Mutating an antibody Fv against a YgiT-type zinc finger protein

The target is a bacterial YgiT-type zinc finger domain-containing protein, or possibly one domain of it.

Target sequence: MKCSACQNNMVMKKGTIDLRISEKLCFVRNVSYEECHVCGERVLSPKVSQNIFERIKTRQFIEETVKIPVLDCA

Starting Fv, numbered sequentially along each chain: VH: QVQLVQSGAEVKKPGASVKVSCKASGYNFTRSRHTWVRQAPGQGLEWMGWILALNGNTNYAQRLQGRVTMTTDTSTSTAYMELRSLRSDDTAVYYCARLERFEPFFDTYYFDPWGQGTLVTVSS VL: DIQMTQSPSSLSASVGDRVTITCRASQSIYYQLNWYQQKPGKAPKLLISAATFLESGVPSRFSGSGSGTDFTLTISSLQPDDFATYYCQQGSPNTTTFGQGTKLEIK

Computed backbone of the complex, before any changes:
Amino acid sequence: MKCSACQNNMVMKKGTIDLRISEKLCFVRNVSYEECHVCGERVLSPKVSQNIFERIKTRQFIEETVKIPVLDCA
Amino acid sequence: QVQLVQSGAEVKKPGASVKVSCKASGYNFTRSRHTWVRQAPGQGLEWMGWILALNGNTNYAQRLQGRVTMTTDTSTSTAYMELRSLRSDDTAVYYCARLERFEPFFDTYYFDPWGQGTLVTVSS
Amino acid sequence: DIQMTQSPSSLSASVGDRVTITCRASQSIYYQLNWYQQKPGKAPKLLISAATFLESGVPSRFSGSGSGTDFTLTISSLQPDDFATYYCQQGSPNTTTFGQGTKLEIK
């Protein structure tokens, strides 16, 4: 596929990604996505994205606790 | 604020050309795609195409191929749309808009913000 | 090309009514649908992106539903400010199509 941001070819990758949906962070493991090797843009197919939306809506997920560094620039 | 300001109304004869400008402010113009949409009087919205300011890449609506040219000037953060060989049915309000991605990873886009519109009237 | 068909083309309703506008795509567009509101003499304004996600600042009486080919915009309790024409839009990354619009008149 061609990258929407720069029109270079994209390559398929598989791995763990972090999504933000309605200000909530969600980790998705073992997901296929495409990545532009030129600009780094990453995209999920519409079918994969729709499946993720449905699984979140029906609470087909687990919750895990992780420690995240927080920097406050106030 | 993020905004788009378009050039003023134009009156043209059939066969002429028109070039509408769209000046952007408040965001990274060079890294953005800009789109053009027209609306004939009393009619719906018709997408015309987009341009990526970074490299000048375009994608035009098939009905307008060969008649439309979109360009940008990154030094002034301005997008341009030129429509050639005007016909009376090209009379419309022409809008520019920023093409915005829903969220990272999601392959869907919407238009926000929009310019105020430019009326182009083509009459004998 | 993907065609977007809205129903109804126009309707009249009273303040406080629940209003439903539908949009049908000629083939599956999954979640890739947006809704816009346009008032006379003004540019369209984004209401909903990705079928169901309300844009910041849009009143909660607006909601979107659907996926695949059939989508619905709902206004749960119509207000005077909601007089407008509404457009659905197929929001794929490279090309796009608008529905023909639905004009909402308030009695």

No binding was measured, and every structure and effect described here is a computed prediction.

1. Q: What happens when the starting design, the first template, receives VH N55K + VH F106W + VL Y31R + VL F53Y?

A: The variant is predicted to destabilize the complex and is set aside. In the template, VH F106 in CDR-H3 lies against target L19, I21, S49 and F53, while VL Y31 in CDR-L1 covers the target helix. Extra bulk or charge may fit these surfaces poorly, but the variant has no reliable pose to check.

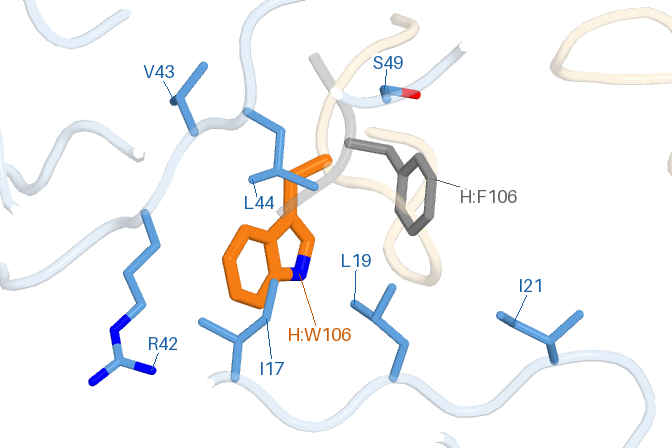
VH F106W near target L19, I21, L44 and S49, with the old side chain gray, the new one orange and target residues blue. Throughout, dashed lines are the polar contacts of just the one model drawn; the text follows the consensus of the predictions, so the two can differ.

2. Q: What does VL Y31F + VL Q32Y do?

A: This pair is predicted to stabilize the complex and becomes the template. VL F31 gives up target P46 but stays against S49, Q50 and F53, and its backbone gains a hydrogen bond to Q50. VL Y32 replaces glutamine against target P46, plausibly a good match because aromatic rings stack well on proline. VH contacts also shift, with N57 now hydrogen bonding to the backbone of target A5.

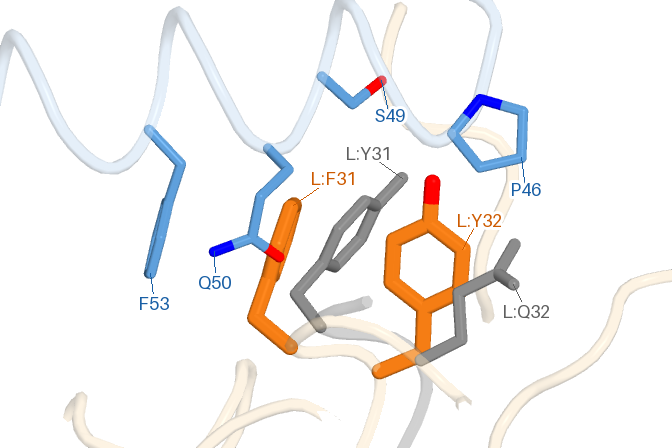
VL Y31F + VL Q32Y with target P46, S49, Q50 and F53.

3. Q: How does VH F105Q + VL T52Y fare?

A: A large destabilization is predicted, so the template stays. VH F105 rests on target I17, L19, Y33, R42, V43 and L44 and pairs its backbone with L44, whereas VL T52 only grazes the helix. Losing the ring on this largely nonpolar patch is the likelier cause, though the variant cannot be placed with confidence.

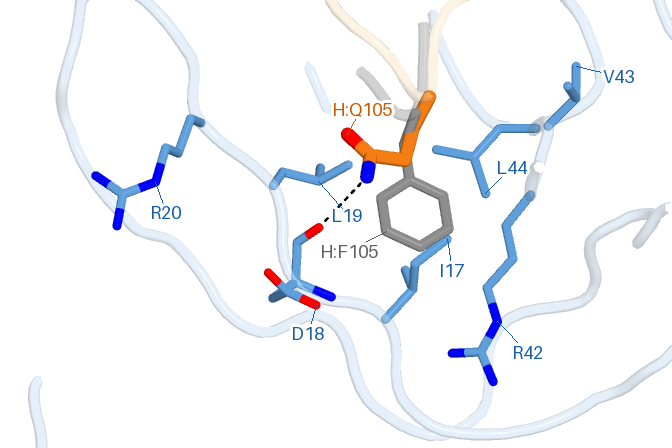
VH F105Q among target I17, L19, R42, V43 and L44.

4. Q: What follows from VH N57L + VL Y30Q?

A: The complex is predicted to be less stable, and neither mutation is kept. Leucine at VH 57, in CDR-H2, touches target Q7 but cannot make the side-chain hydrogen bond to the A5 backbone. VL Q30 retains target P46 and Q50 but loses K47, and VL Y32 slips off P46. Either loss could contribute.

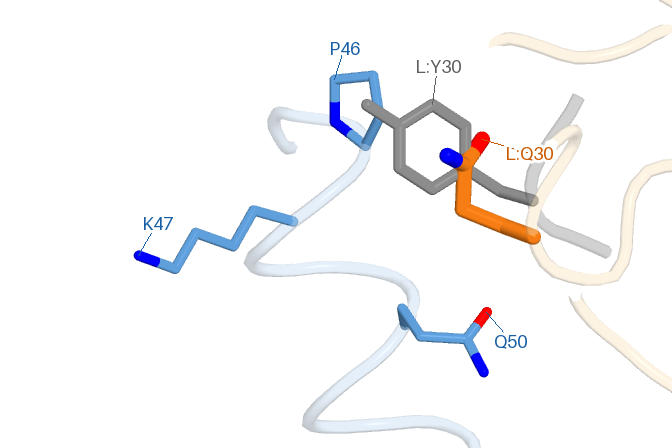
VL Y30Q beside target P46, K47 and Q50.

5. Q: What is the effect of VH L52H + VH F106V?

A: Together they are predicted to destabilize the complex sharply, leaving the template in place. VH L52 has little contact with target A5, while VH F106 bridges target L19, I21, L44, S49 and F53. Valine is probably too short to span strand and helix, although no trustworthy pose emerges.

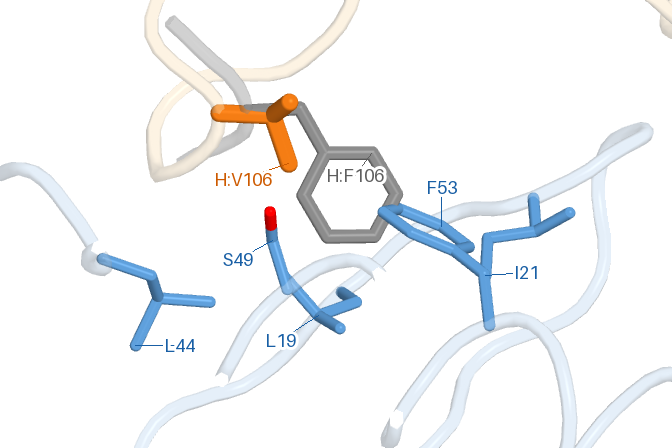
VH F106V with target L19, I21, L44, S49 and F53.

6. Q: What comes of VH N55D + VL F31S?

A: The variant is dropped, with a much less stable complex predicted and no dependable pose. Serine removes the ring that covers target S49, Q50 and F53, and aspartate brings a charge close to target A5 and C6. Uncovering the helix seems the greater loss, but the two are not tested separately.

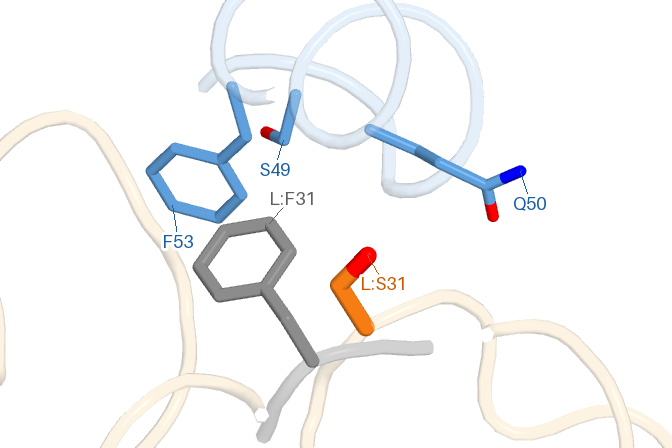
VL F31S facing target S49, Q50 and F53.

7. Q: How does the complex respond to VH D107E + VL F31Y?

A: It is predicted to be strongly destabilized, so the template is retained. Glutamate lengthens an acidic side chain lying on nonpolar target V43, and tyrosine restores the original hydroxyl at VL 31. The starting design accommodates that tyrosine, which casts some suspicion on glutamate, but the variant's pose is too uncertain to tell.

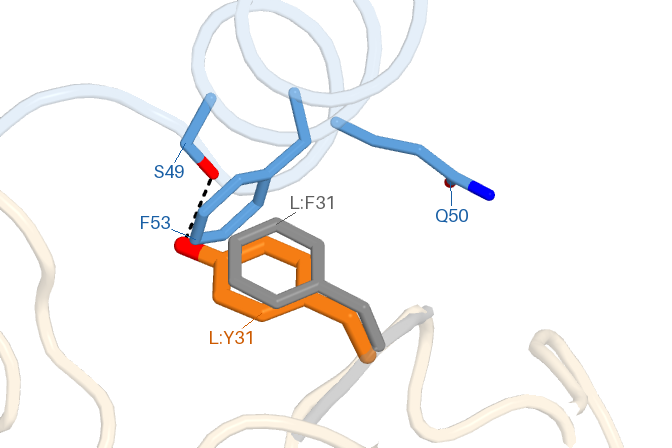
VL F31Y next to target S49, Q50 and F53.

8. Q: What does VH D107L + VL Y32F change?

A: The prediction is a more stable complex, and both mutations join the template. The partners stay the same: target V43 for VH 107 and target P46 for VL 32. Each side chain sheds a polar group against a nonpolar neighbor, which may reduce the cost of stripping away water on binding.

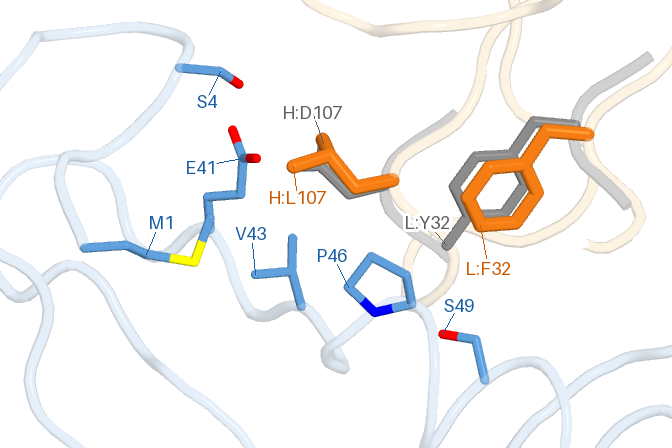
VH D107L + VL Y32F with target M1, S4, E41, V43, P46 and S49.

9. Q: What results from VH F102Y + VH F105Y + VL F32R + VL F53S?

A: This set is predicted to destabilize the complex greatly and is discarded. VH Y102 and VL S53 both lose target I21, and VL R32 scarcely reaches target P46. VH Y105 keeps the backbone pairing with target L44 but loses Y33 and V43. Thinner nonpolar packing at several sites probably adds up.

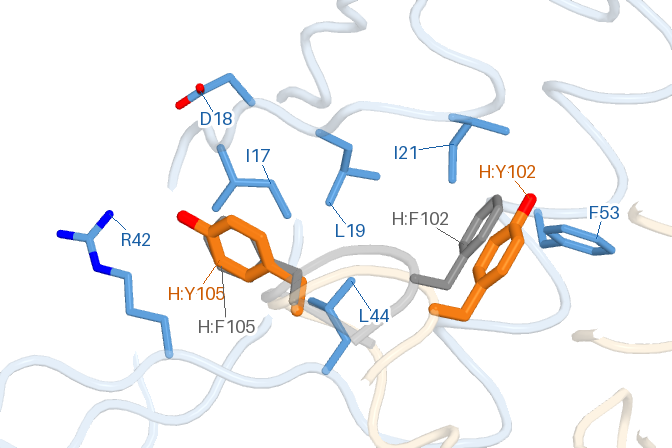
VH F105Y + VH F102Y with target I17, L19, I21, R42, L44 and F53.

10. Q: Where does VH R33Y + VH N57V + VH E103A + VL F53T lead?

A: It leads to a large predicted destabilization, and the template stands. VH Y33 hydrogen bonds to target S4, but VH V57 loses the bond to the A5 backbone. VH A103 gives up packing on target L19 and a hydrogen bond to the R20 backbone, while VL T53 largely withdraws from target I21, S22 and F53. These losses apparently outweigh the gain.

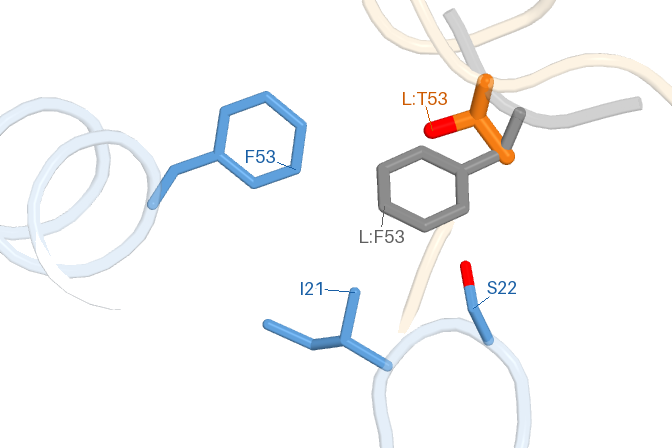
VL F53T near target I21, S22 and F53.

11. Q: What about VH W50K + VH F102E?

A: The pair is predicted to destabilize the complex severely and is not adopted. VH F102 sits on target I21 and F53, a hydrophobic surface that offers a carboxylate little. VH W50 only brushes target S4, though it may support the Fv's own structure. With no credible pose, both explanations remain tentative.

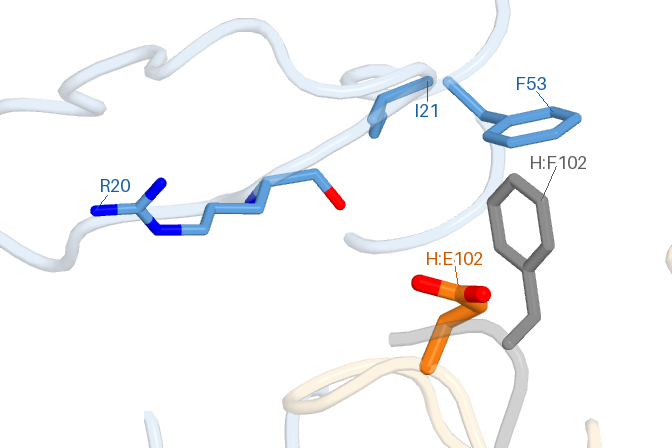
VH F102E with target R20, I21 and F53.

12. Q: How does VH R33H + VH F105D + VL F31K + VL F53Q turn out?

A: Predicted stability falls steeply, and nothing is carried forward. Charged or polar groups replace the rings that cover the target's strands and helix, and VH 33 changes beside target A5. Lost hydrophobic packing is a reasonable guess, since the variant's own placement is unreliable.

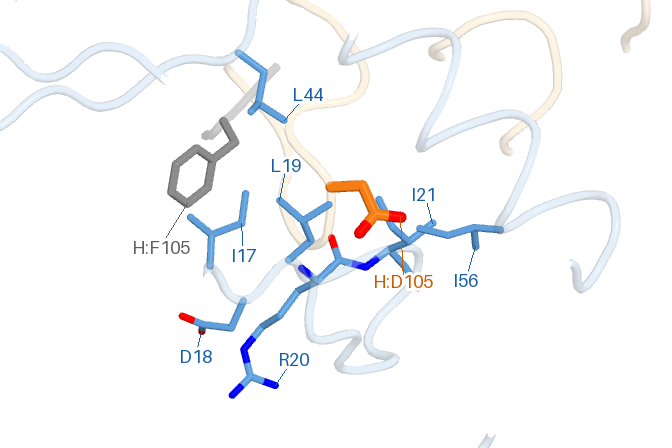
VH F105D, laid onto the template's pose, with target I17, L19, I21 and L44.

13. Q: What does VH F105Y + VH Y109F bring?

A: This variant is predicted to destabilize the complex, so the template is unchanged. VH Y105 holds target I17, L19, R42 and L44 but lets go of Y33 and V43, while VH L107 picks up target M1. VH 109 has no lasting target contact in either form, so any effect there is probably indirect. The cost cannot be assigned to one mutation.

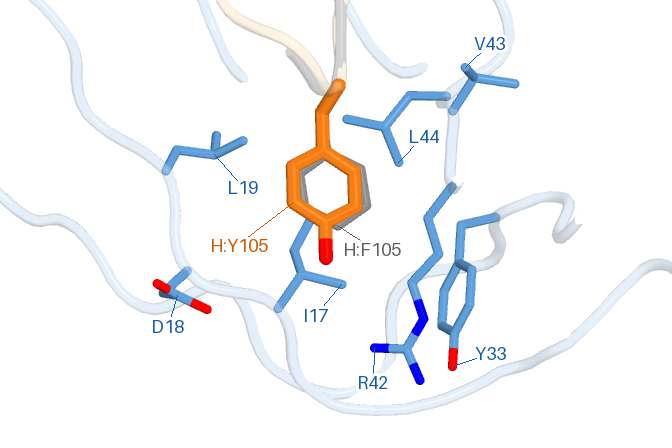
VH F105Y with target I17, L19, Y33, R42, V43 and L44.

14. Q: What is predicted for VH R33Y + VH F106V + VL Y30L + VL F32W?

A: The complex is predicted to be far less stable, and the variant is rejected. Rings disappear from VH 106, between strand and helix, and from VL 30, over target P46, K47 and Q50, while VL 32 grows beside P46. As in variant 5, valine at VH 106 accompanies an unresolved pose, suggesting that this site needs more reach.

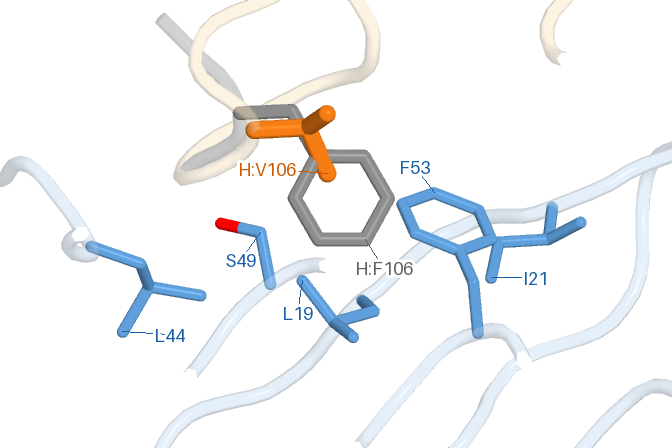
VH F106V amid target L19, I21, L44, S49 and F53.

15. Q: How does VH R33Y + VH E103A + VH P104D + VL F53T compare with the template?

A: It is predicted to destabilize the complex and is not retained. VH D104 forms a salt bridge with target R42, but VH Y33, VH A103 and VL T53 make only faint contact. The penalty is smaller than in variant 10, which shares those three mutations, perhaps because of the salt bridge or because VH N57 is preserved.

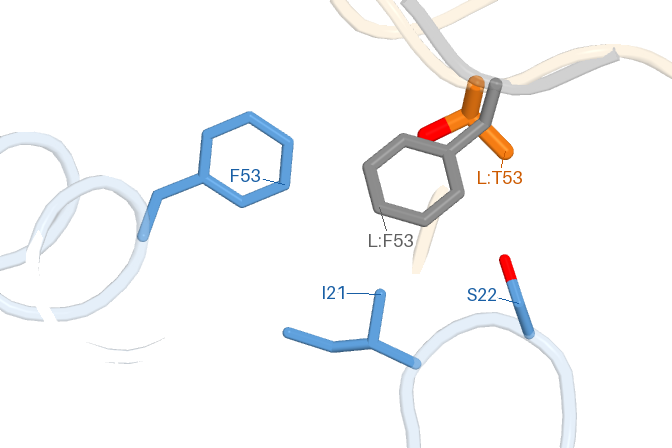
VL F53T alongside target I21, S22 and F53.

16. Q: What happens with VH L54R + VH L99M + VH P104D + VH F105Y?

A: The combination is predicted to stabilize the complex and becomes the template. VH R54 just reaches target A5 and C39, VH M99 stays off the target, and VH D104 lies near target R42 without a salt bridge. VH Y105 keeps target I17, R42 and L44 but loses L19, Y33 and V43. Elsewhere, VH R33 gains a hydrogen bond to the target S4 backbone, and VL T52 gains one to target K57. Those bonds may help, but the mutated residues' own contacts do not explain the gain.

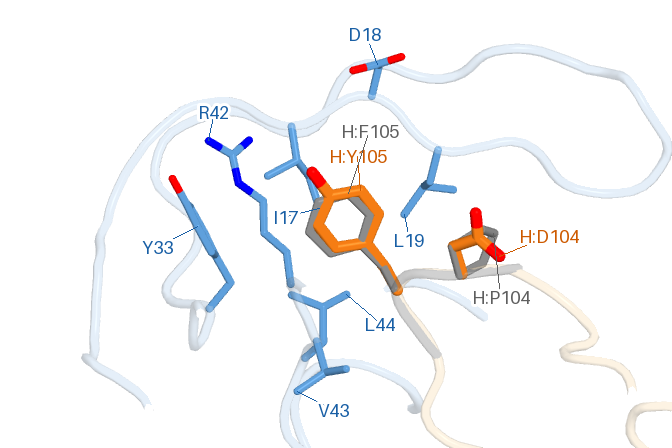
VH F105Y + VH P104D with target I17, L19, Y33, R42, V43 and L44.

17. Q: What does VH N57G + VH F102L + VH Y105Q + VL A50H do?

A: Strong destabilization is predicted, and the template is kept. VH G57 loses the hydrogen bond to target A5. VH Q105 bonds to the target D18 backbone and still pairs with L44, but leaves I17. VH L102 and VL H50 keep the same partners. The salt bridge from VH R101 to target E41 and the bond from VL F31 to target Q50 also disappear, suggesting a general loosening.

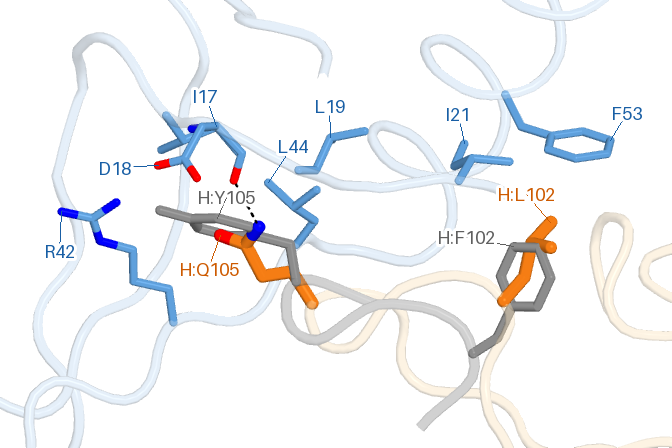
VH Y105Q + VH F102L with target I17, D18, L19, I21, R42, L44 and F53.

Variant 16 is the best design overall, with a confidently modelled interface and a complex predicted to be far more stable than the starting one. It carries VH L54R + VH L99M + VH P104D + VH F105Y + VH D107L + VL Y31F + VL Q32F.

Final Fv: VH: QVQLVQSGAEVKKPGASVKVSCKASGYNFTRSRHTWVRQAPGQGLEWMGWILARNGNTNYAQRLQGRVTMTTDTSTSTAYMELRSLRSDDTAVYYCARMERFEDYFLTYYFDPWGQGTLVTVSS VL: DIQMTQSPSSLSASVGDRVTITCRASQSIYFFLNWYQQKPGKAPKLLISAATFLESGVPSRFSGSGSGTDFTLTISSLQPDDFATYYCQQGSPNTTTFGQGTKLEIK

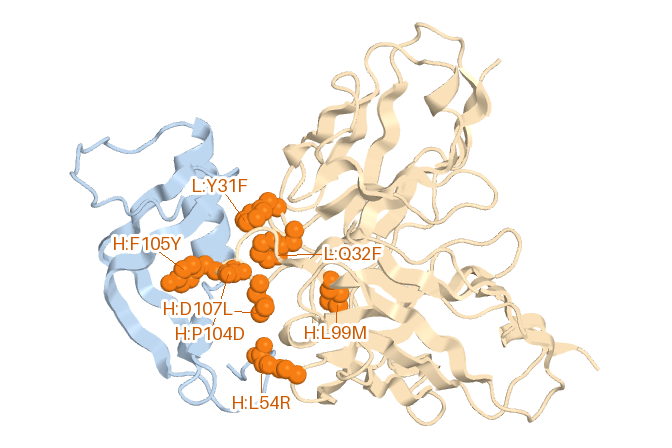
The final complex, with the target pale blue, the Fv pale orange and side chains that differ from the start as orange spheres.

For this target, the predictions favor aromatic and nonpolar coverage of the strands and neighboring helix. In CDR-H3, that means phenylalanine or tyrosine at VH 105, backbone-paired with target L44, phenylalanine at VH 102 and VH 106 against target I21, and leucine at VH 107 on target V43. VL Y30, F31 and F32 cover the helix from target P46 to F53, and VL F53 reaches across to target I21.

Polar groups are favored where they have a specific partner: VH R33 with target S4, VH N55 and N57 with the target A5 backbone, VH R101 with target E41, VH E103 with the target R20 backbone, and VL T52 with target K57. Since all mutations come in combinations, individual preferences are inferred. The predictions argue against replacing the interface rings with small, strongly polar or charged side chains, and against giving up the hydrogen bonds of VH N57 and VH E103 to the target backbone.